# Tuning a minibinder against a LysM protein

The target was a LysM peptidoglycan-binding domain-containing protein from Chloroflexota, possibly just one domain of it, and the starting design was a 65-residue minibinder. Every structure and binding effect here was predicted by computer, and none was measured in an experiment.

Target sequence: MSGPFIYVVEEGDTFFSIAERFGVDILVLIEVNRERMNLDPNNPILRVGDEVLVPPAGAQLPTPTALPQDLPPGTRIQYTVQPGDTLGGIALKFNSTVEDILKRNEALADDPNAIFVGQVIEVRVNLVTPVPTSAATQAPQATPGSIATLTPTTTP

Starting design: SNNMPVYEMDVLDRDGRLVDRQTVEAEDEEAYARKMRRIMRRVARRLRRERGEPPNLLGVATPRR

The binder's third strand lay along the target, with Ala61 making backbone hydrogen bonds to target Pro44 and Leu46. On that strand, Leu58 and Val60 covered a hydrophobic patch formed by target Phe15, Ile30 and Pro44. The binder's helix reached from target Arg47, which paired with binder Glu29, across to target Asp111 and Phe116. Each trial mutated the best design so far, called the template.

Trial 1. Arg14→Lys and Pro63→Met together gave a binder predicted to hold the target far more tightly. Binder Pro63 had rested on target Ile45 and Arg47. Met63 kept the Arg47 contact and added a backbone hydrogen bond to target Leu46, plausibly because it has the amide hydrogen that proline lacks. Lys14, like the arginine before it, only grazed the target. Both mutations entered the template.

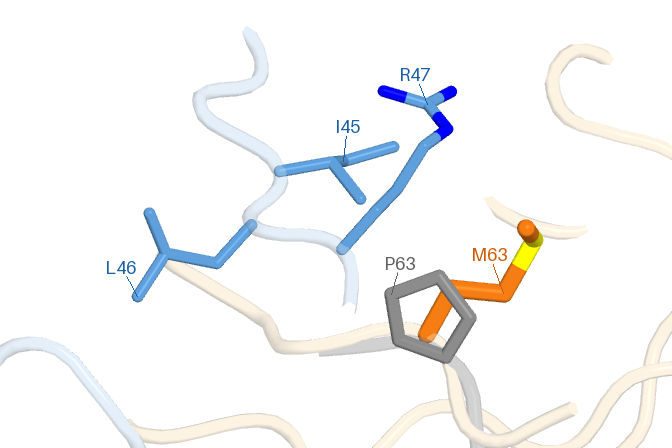
Pro63→Met beside target Ile45, Leu46 and Arg47, with the old side chain gray, the new one orange and target residues blue. Each close-up shows one of several predicted models, with close polar atoms joined by dashes; the discussion ignores those that don't recur across predictions.

Trial 2. With Leu18→Ile, Arg21→Leu, Met36→Phe and Leu58→Ile, the binder was expected to bind much less tightly. In the third strand, Ile58 left target Pro44 for Leu27 and Val117, while binder position 21 lost its faint contact with target Thr14 and Phe16. Positions 18 and 36 kept their partners. These modest shifts did not clearly explain the drop, and the template stayed.

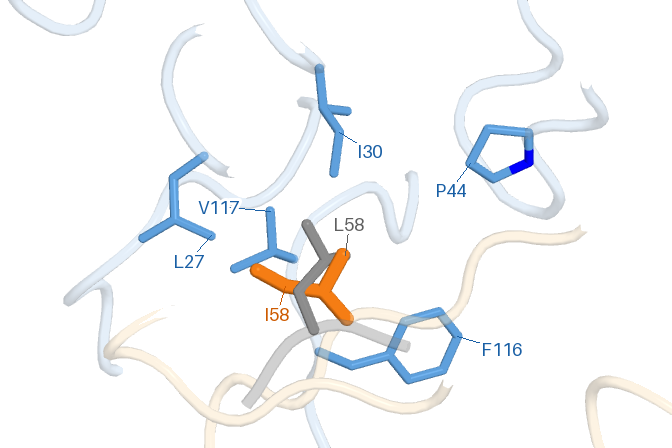
Leu58→Ile near target Leu27, Ile30, Pro44 and Val117.

Trial 3. When Leu18→Val, Asn56→Asp and Leu58→His were made, predicted binding was far poorer, and no reliable pose emerged. In the template, binder Asn56 hydrogen-bonded to the backbone of target Gln82, and Leu58 lay against target Pro44. A new charge and a polar ring may have suited this largely hydrophobic area badly. The set was dropped.

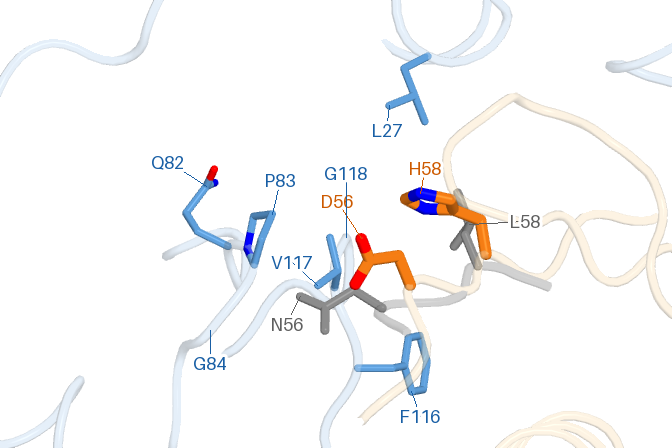
Asn56→Asp and Leu58→His near target Leu27, Gln82, Pro83 and Val117.

Trial 4. The takeaway for Met36→Ser and Asn56→Val was that predicted binding held steady. The short Ser36 gave up most of the helix's contact with target Asn43 at that position. Val56 traded the Gln82 hydrogen bond for packing against target Asp85, and neighboring binder Leu57 gained backbone bonds to target Ile115 and Val117. Gains and losses may have cancelled, and the template was unchanged.

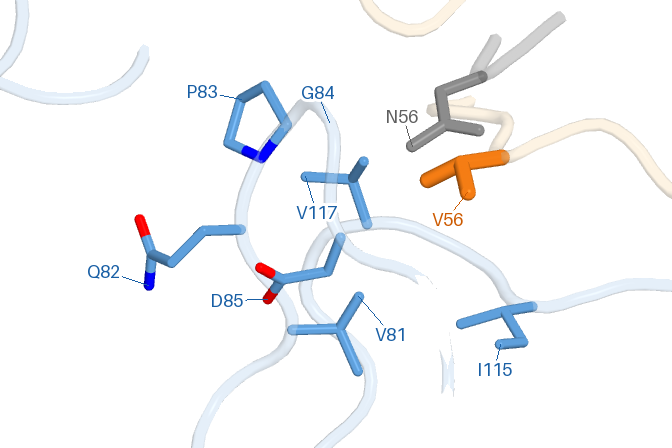
Asn56→Val among target Gln82, Asp85, Ile115 and Val117.

Trial 5. Glu29→Asp with Leu58→Trp produced a looser binder in the prediction. Binder Asp29 preserved both the salt bridge to target Arg47 and the packing on Ile45. Trp58 reached target Leu27, Ile30 and Val117 but lacked the leucine's contact with Pro44, so extra bulk did not guarantee a better fit. The pair was set aside.

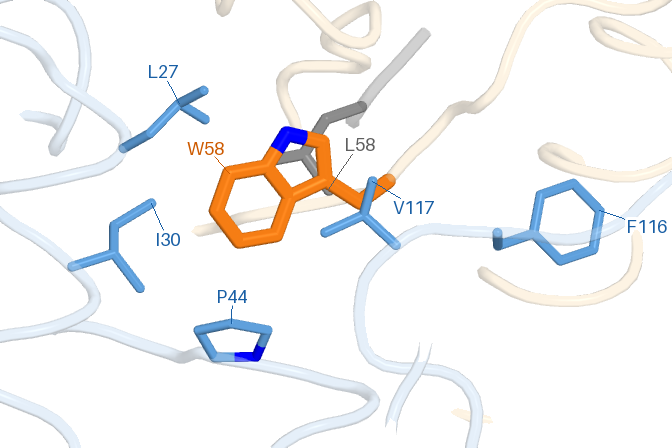
Leu58→Trp near target Leu27, Ile30, Pro44 and Val117.

Trial 6. With Leu18→Gln, Asn56→Val and Leu58→Trp, the binder was expected to bind more tightly. This time Trp58 spanned target Leu27, Ile30, Pro44, Pro83 and Val117, and hydrogen-bonded to the backbone of Pro41, combining a broad hydrophobic ring with a polar NH. Val56 nestled against target Asp85, Thr86, Leu87 and Ile115, while Gln18 stayed on target Phe16. Binder Arg45 also gained a salt bridge to target Asp111.

Neither Val56 nor Trp58 had brought a gain in its earlier pairing, so they may have worked together, though Gln18 could have contributed. All three joined the template.

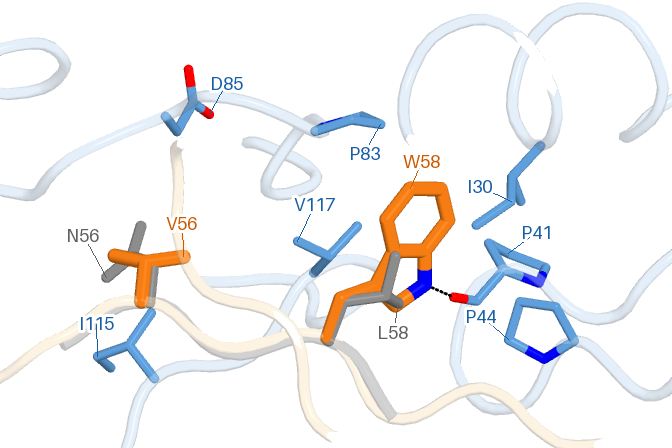
Asn56→Val and Leu58→Trp, with the old binder laid onto the new pose, near target Ile30, Pro41, Pro44, Asp85 and Ile115.

Trial 7. Once Arg21→Leu, Glu29→Trp, Met40→Ile and Val60→Glu were made, binding was likely to be far poorer, and the binder could not be placed with confidence. Trp29 removed the acid that had paired with target Arg47. Glu60 put a charge where valine had covered target Phe15, Ile30 and Pro44. Either could have been costly, and none of the mutations was kept.

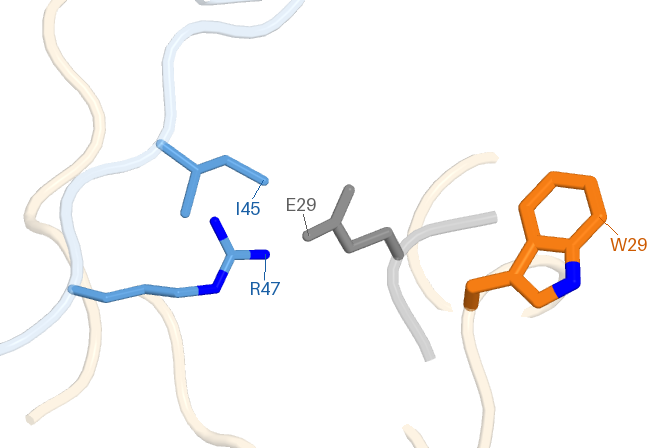
Glu29→Trp, laid onto the earlier pose, beside target Ile45 and Arg47.

Trial 8. For Gln18→Leu, Glu29→Asp and Trp58→Arg, the takeaway was a sharp deterioration in predicted binding. Binder positions 18 and 29 held their contacts. Arg58 formed a salt bridge with target Glu31 but lost all of the tryptophan's packing, and the link from binder Arg45 to target Asp111 disappeared. One ion pair was apparently a poor exchange for covering the hydrophobic patch, and the template stood.

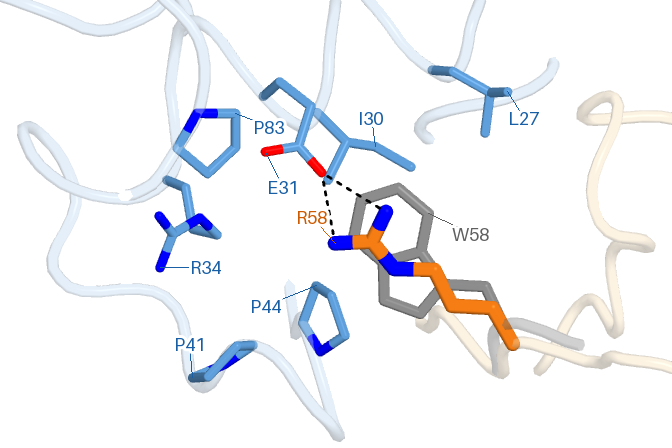
Trp58→Arg near target Leu27, Ile30, Glu31 and Pro44.

Trial 9. Asp10→Asn, Tyr32→Phe, Met40→Ser and Leu57→Ala yielded a much looser predicted binder, with no dependable pose. Binder Met40 and Leu57 had both leaned on target Phe116, so shrinking them together probably left that ring poorly covered. Tyr32, which had lain against target Asn43 and Ile45, also lost its hydroxyl. The variant was discarded.

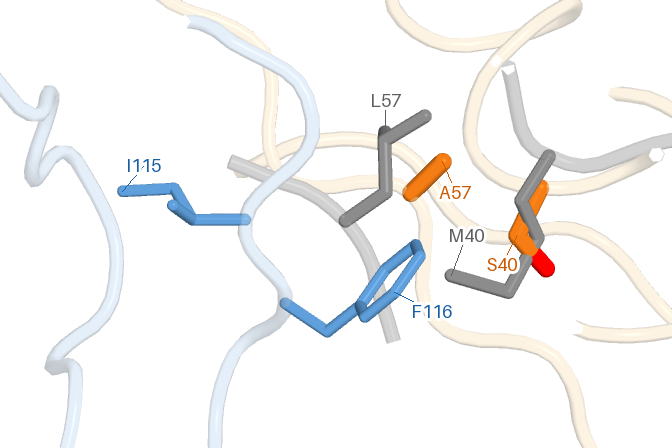
Leu57→Ala and Met40→Ser beside target Ile115 and Phe116.

Trial 10. With Tyr7→Asp, Arg21→Met, Ala33→Ser and Arg45→Glu, much weaker binding was expected. Asp7 in the first strand no longer packed against target Ile45, and binder positions 21 and 33 lost marginal contacts. On the helix, Glu45 forfeited the salt bridge to target Asp111, as might be expected when an acid replaces that residue's positive partner. The template was retained.

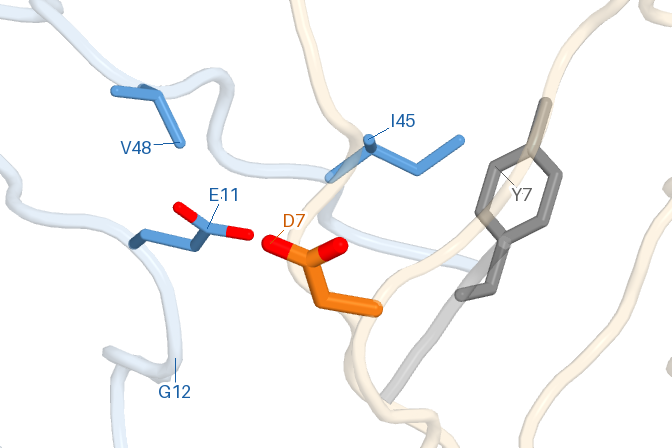
Tyr7→Asp near target Glu11, Gly12 and Ile45.

Trial 11. When Lys14→Arg, Val56→Ile, Trp58→Val and Ala61→Val were introduced, modelled binding was far poorer and the pose was uncertain. Valine was probably too small to cover the tryptophan's patch. The other mutations enlarged binder residues already touching the target, including Ala61, whose backbone paired with target Pro44 and Leu46. Nothing was carried forward.

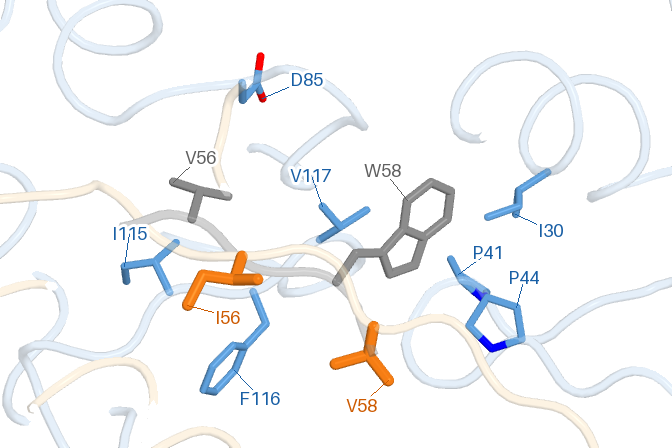
Val56→Ile and Trp58→Val, laid onto the earlier pose, near target Ile30, Pro44, Asp85 and Ile115.

Trial 12. The takeaway for Asp15→Pro, Arg41→Tyr, Val56→Ile and Leu57→Glu was a steep fall in predicted binding, again without a trustworthy pose. Binder Arg41 had formed a salt bridge with target Asp110, which tyrosine cannot do. Glu57 replaced a leucine that had sat against target Phe116, offering a charge to a nonpolar ring. The individual effects could not be separated, and the template remained.

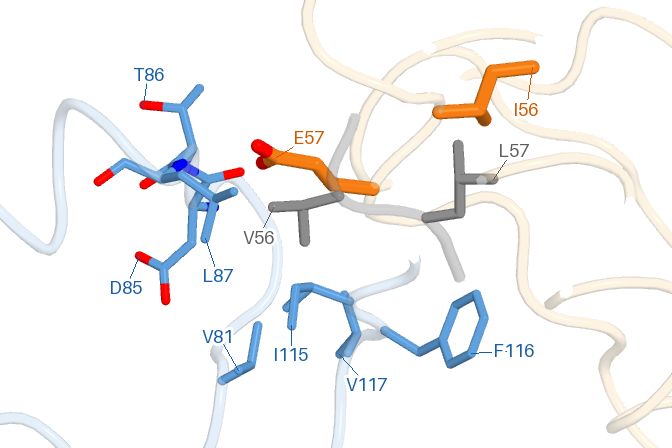
Val56→Ile and Leu57→Glu, laid onto the earlier pose, near target Asp85, Ile115, Phe116 and Val117.

Trial 13. Leu12→Ile, Asp15→Gln and Trp58→Met made a binder predicted to be far looser. Ile12 added target Phe16 to its contact with Ile26, and Gln15 had no lasting partner. Met58 still touched target Leu27, Ile30 and Val117, but missed Pro44, Pro83 and the hydrogen bond to Pro41. This suggested that hydrophobicity alone could not replace the indole ring, and the set was not adopted.

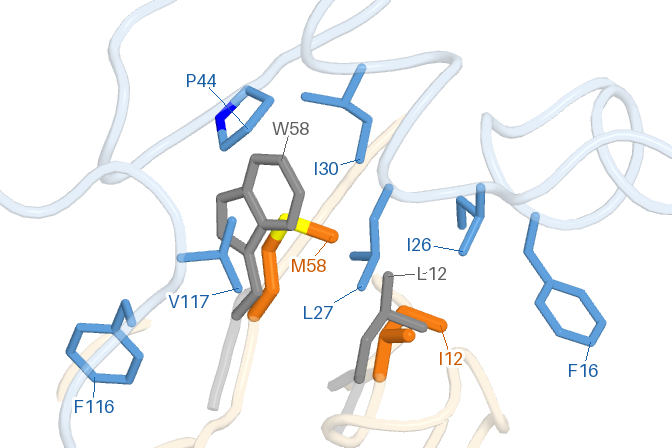
Trp58→Met and Leu12→Ile near target Phe16, Ile26, Leu27, Ile30 and Pro44.

Trial 14. With Asp10→Lys, Trp58→Ile and Gly59→Ile, the binder was expected to bind far less tightly, and no convincing pose was found. Ile58 offered less surface than tryptophan and no side-chain hydrogen bond. Binder Gly59 had skimmed target Asn42, Asn43 and Pro44, where a branched side chain may not have fitted. The template did not change.

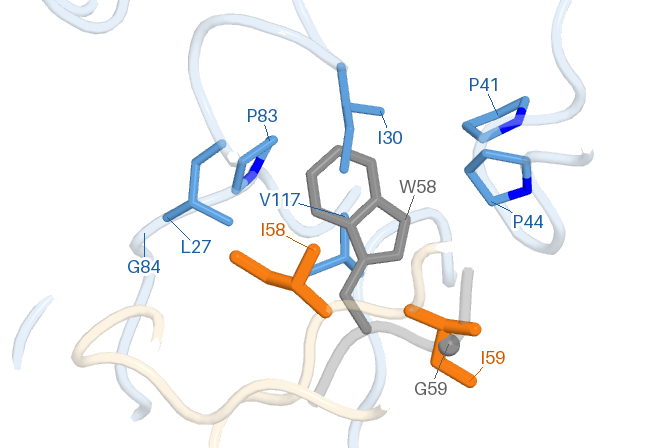
Trp58→Ile and Gly59→Ile, laid onto the earlier pose, near target Leu27, Ile30, Pro41 and Pro44.

Trial 15. After Tyr7→Phe, Gln18→Ser, Glu29→Arg and Val60→Ile, binding was likely to be much poorer. All four binder positions kept their packing partners, including target Phe15, Ile30 and Pro44 for Ile60. The clearest difference was that Arg29 put a positive charge next to target Arg47, plausibly turning attraction into repulsion. These mutations were dropped.

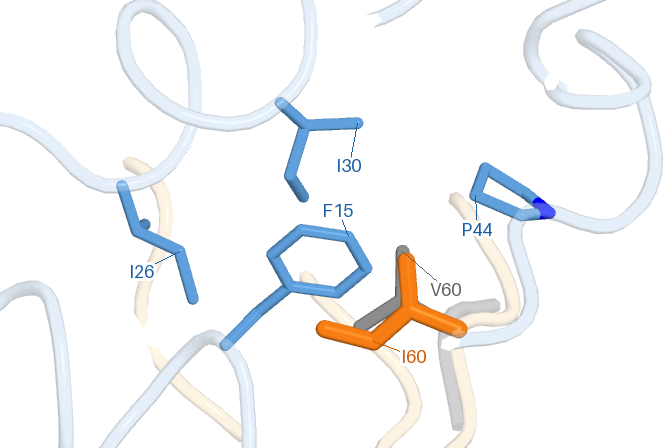
Val60→Ile beside target Phe15, Ile26, Ile30 and Pro44.

Trial 16. For Gly16→Lys, Met36→Phe, Arg45→Met and Ala61→Gly, the takeaway was that computed binding deteriorated badly. Binder Lys16 gained a salt bridge to target Asp25, Phe36 added contact with target Asn42, and Gly61 kept its backbone bonds. However, Met45 exchanged the salt bridge to target Asp111 for packing on Pro112, and binder Trp58 slipped off target Pro44. Those losses may have outweighed the gains, and the template stayed.

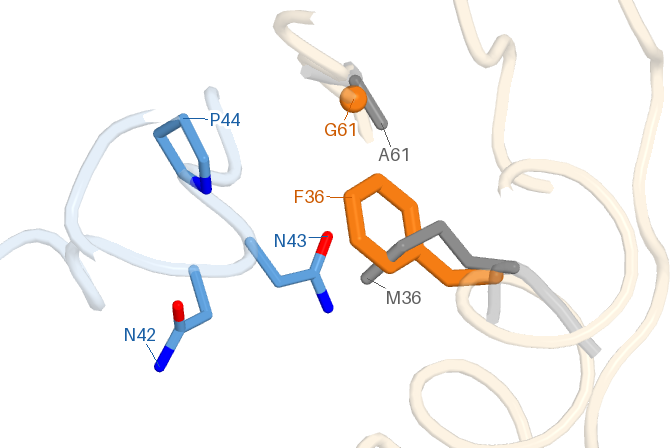
Ala61→Gly and Met36→Phe beside target Asn42, Asn43 and Pro44.

Trial 17. Val6→Thr, Glu29→Asp, Pro54→Ile and Pro55→Val gave a tighter predicted binder. In the loop before the third strand, Ile54 kept the proline's contacts with target Leu87 and Leu102 and added Asn113, although binder Val56 let go of Leu87. Val55 only brushed target Ile115, Thr6 made no lasting contact, and Asp29 still paired with target Arg47. Replacing both prolines may have let the loop settle better. All four entered the template.

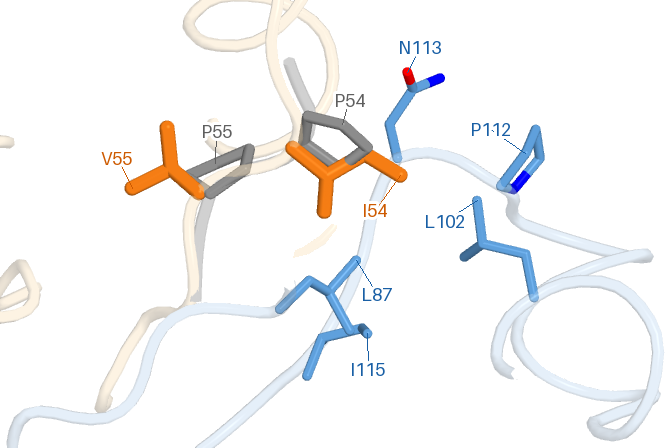
Pro54→Ile and Pro55→Val near target Leu87, Leu102, Asn113 and Ile115.

Trial 18. With Ile54→Pro, Val56→Asn and Trp58→Arg, the binder was expected to bind much less tightly. Its pose shifted, binder positions 54 and 56 lost their hold, and Arg58 merely grazed target Leu27 and Ile30. Binder Met40 and Arg45 also parted from target Phe116 and Asp111, suggesting that the mutated stretch had helped position the helix. The template was kept.

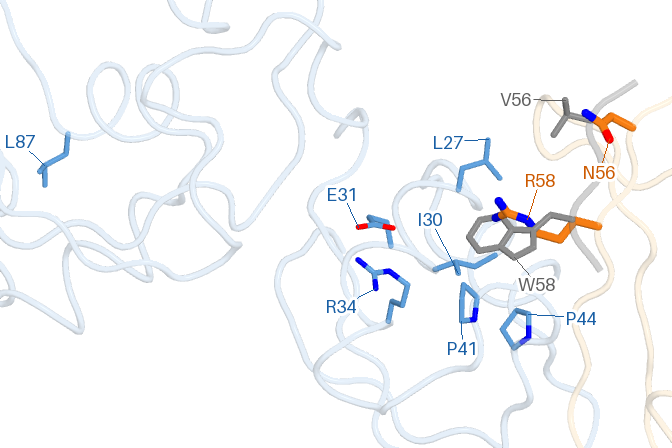
Trp58→Arg and Val56→Asn near target Leu27, Ile30, Glu31, Pro44 and Leu87.

The best design overall came from trial 17. It had a confidently modelled interface and was predicted to bind far better than the start, carrying Thr6, Lys14, Gln18, Asp29, Ile54, Val55, Val56, Trp58 and Met63.

Final design: SNNMPTYEMDVLDKDGRQVDRQTVEAEDDEAYARKMRRIMRRVARRLRRERGEIVVLWGVATMRR

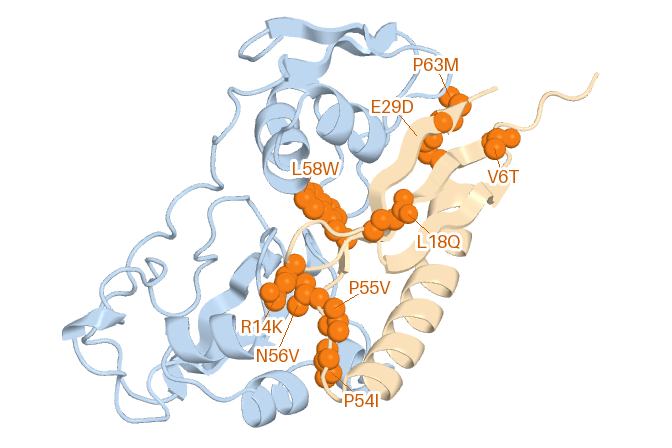
The final complex, with the target pale blue, the binder pale orange and side chains that differ from the start as orange spheres.

Since mutations always came in groups, the lessons about single positions were inferences. The predictions favored an interface carried by binder residues 54 to 63, with backbone bonds from Leu57 to target Ile115 and Val117, and from Ala61 and Met63 to the target's Pro44–Leu46 stretch. They favored tryptophan at 58, accompanied by valine at 56, to cover target Leu27, Ile30 and Pro44. Around these belonged aliphatic side chains at 54 and 60, and hydrophobic ones at 40 and 57 against target Phe116.

At the edges, the predictions favored an acid at binder position 29, either Asp or Glu, facing target Arg47, and arginines at 41 and 45 near target Asp110 and Asp111. They argued against reversing those charges, putting charges at 57, 58 or 60, shrinking Trp58, or adding bulk at 59 and 61.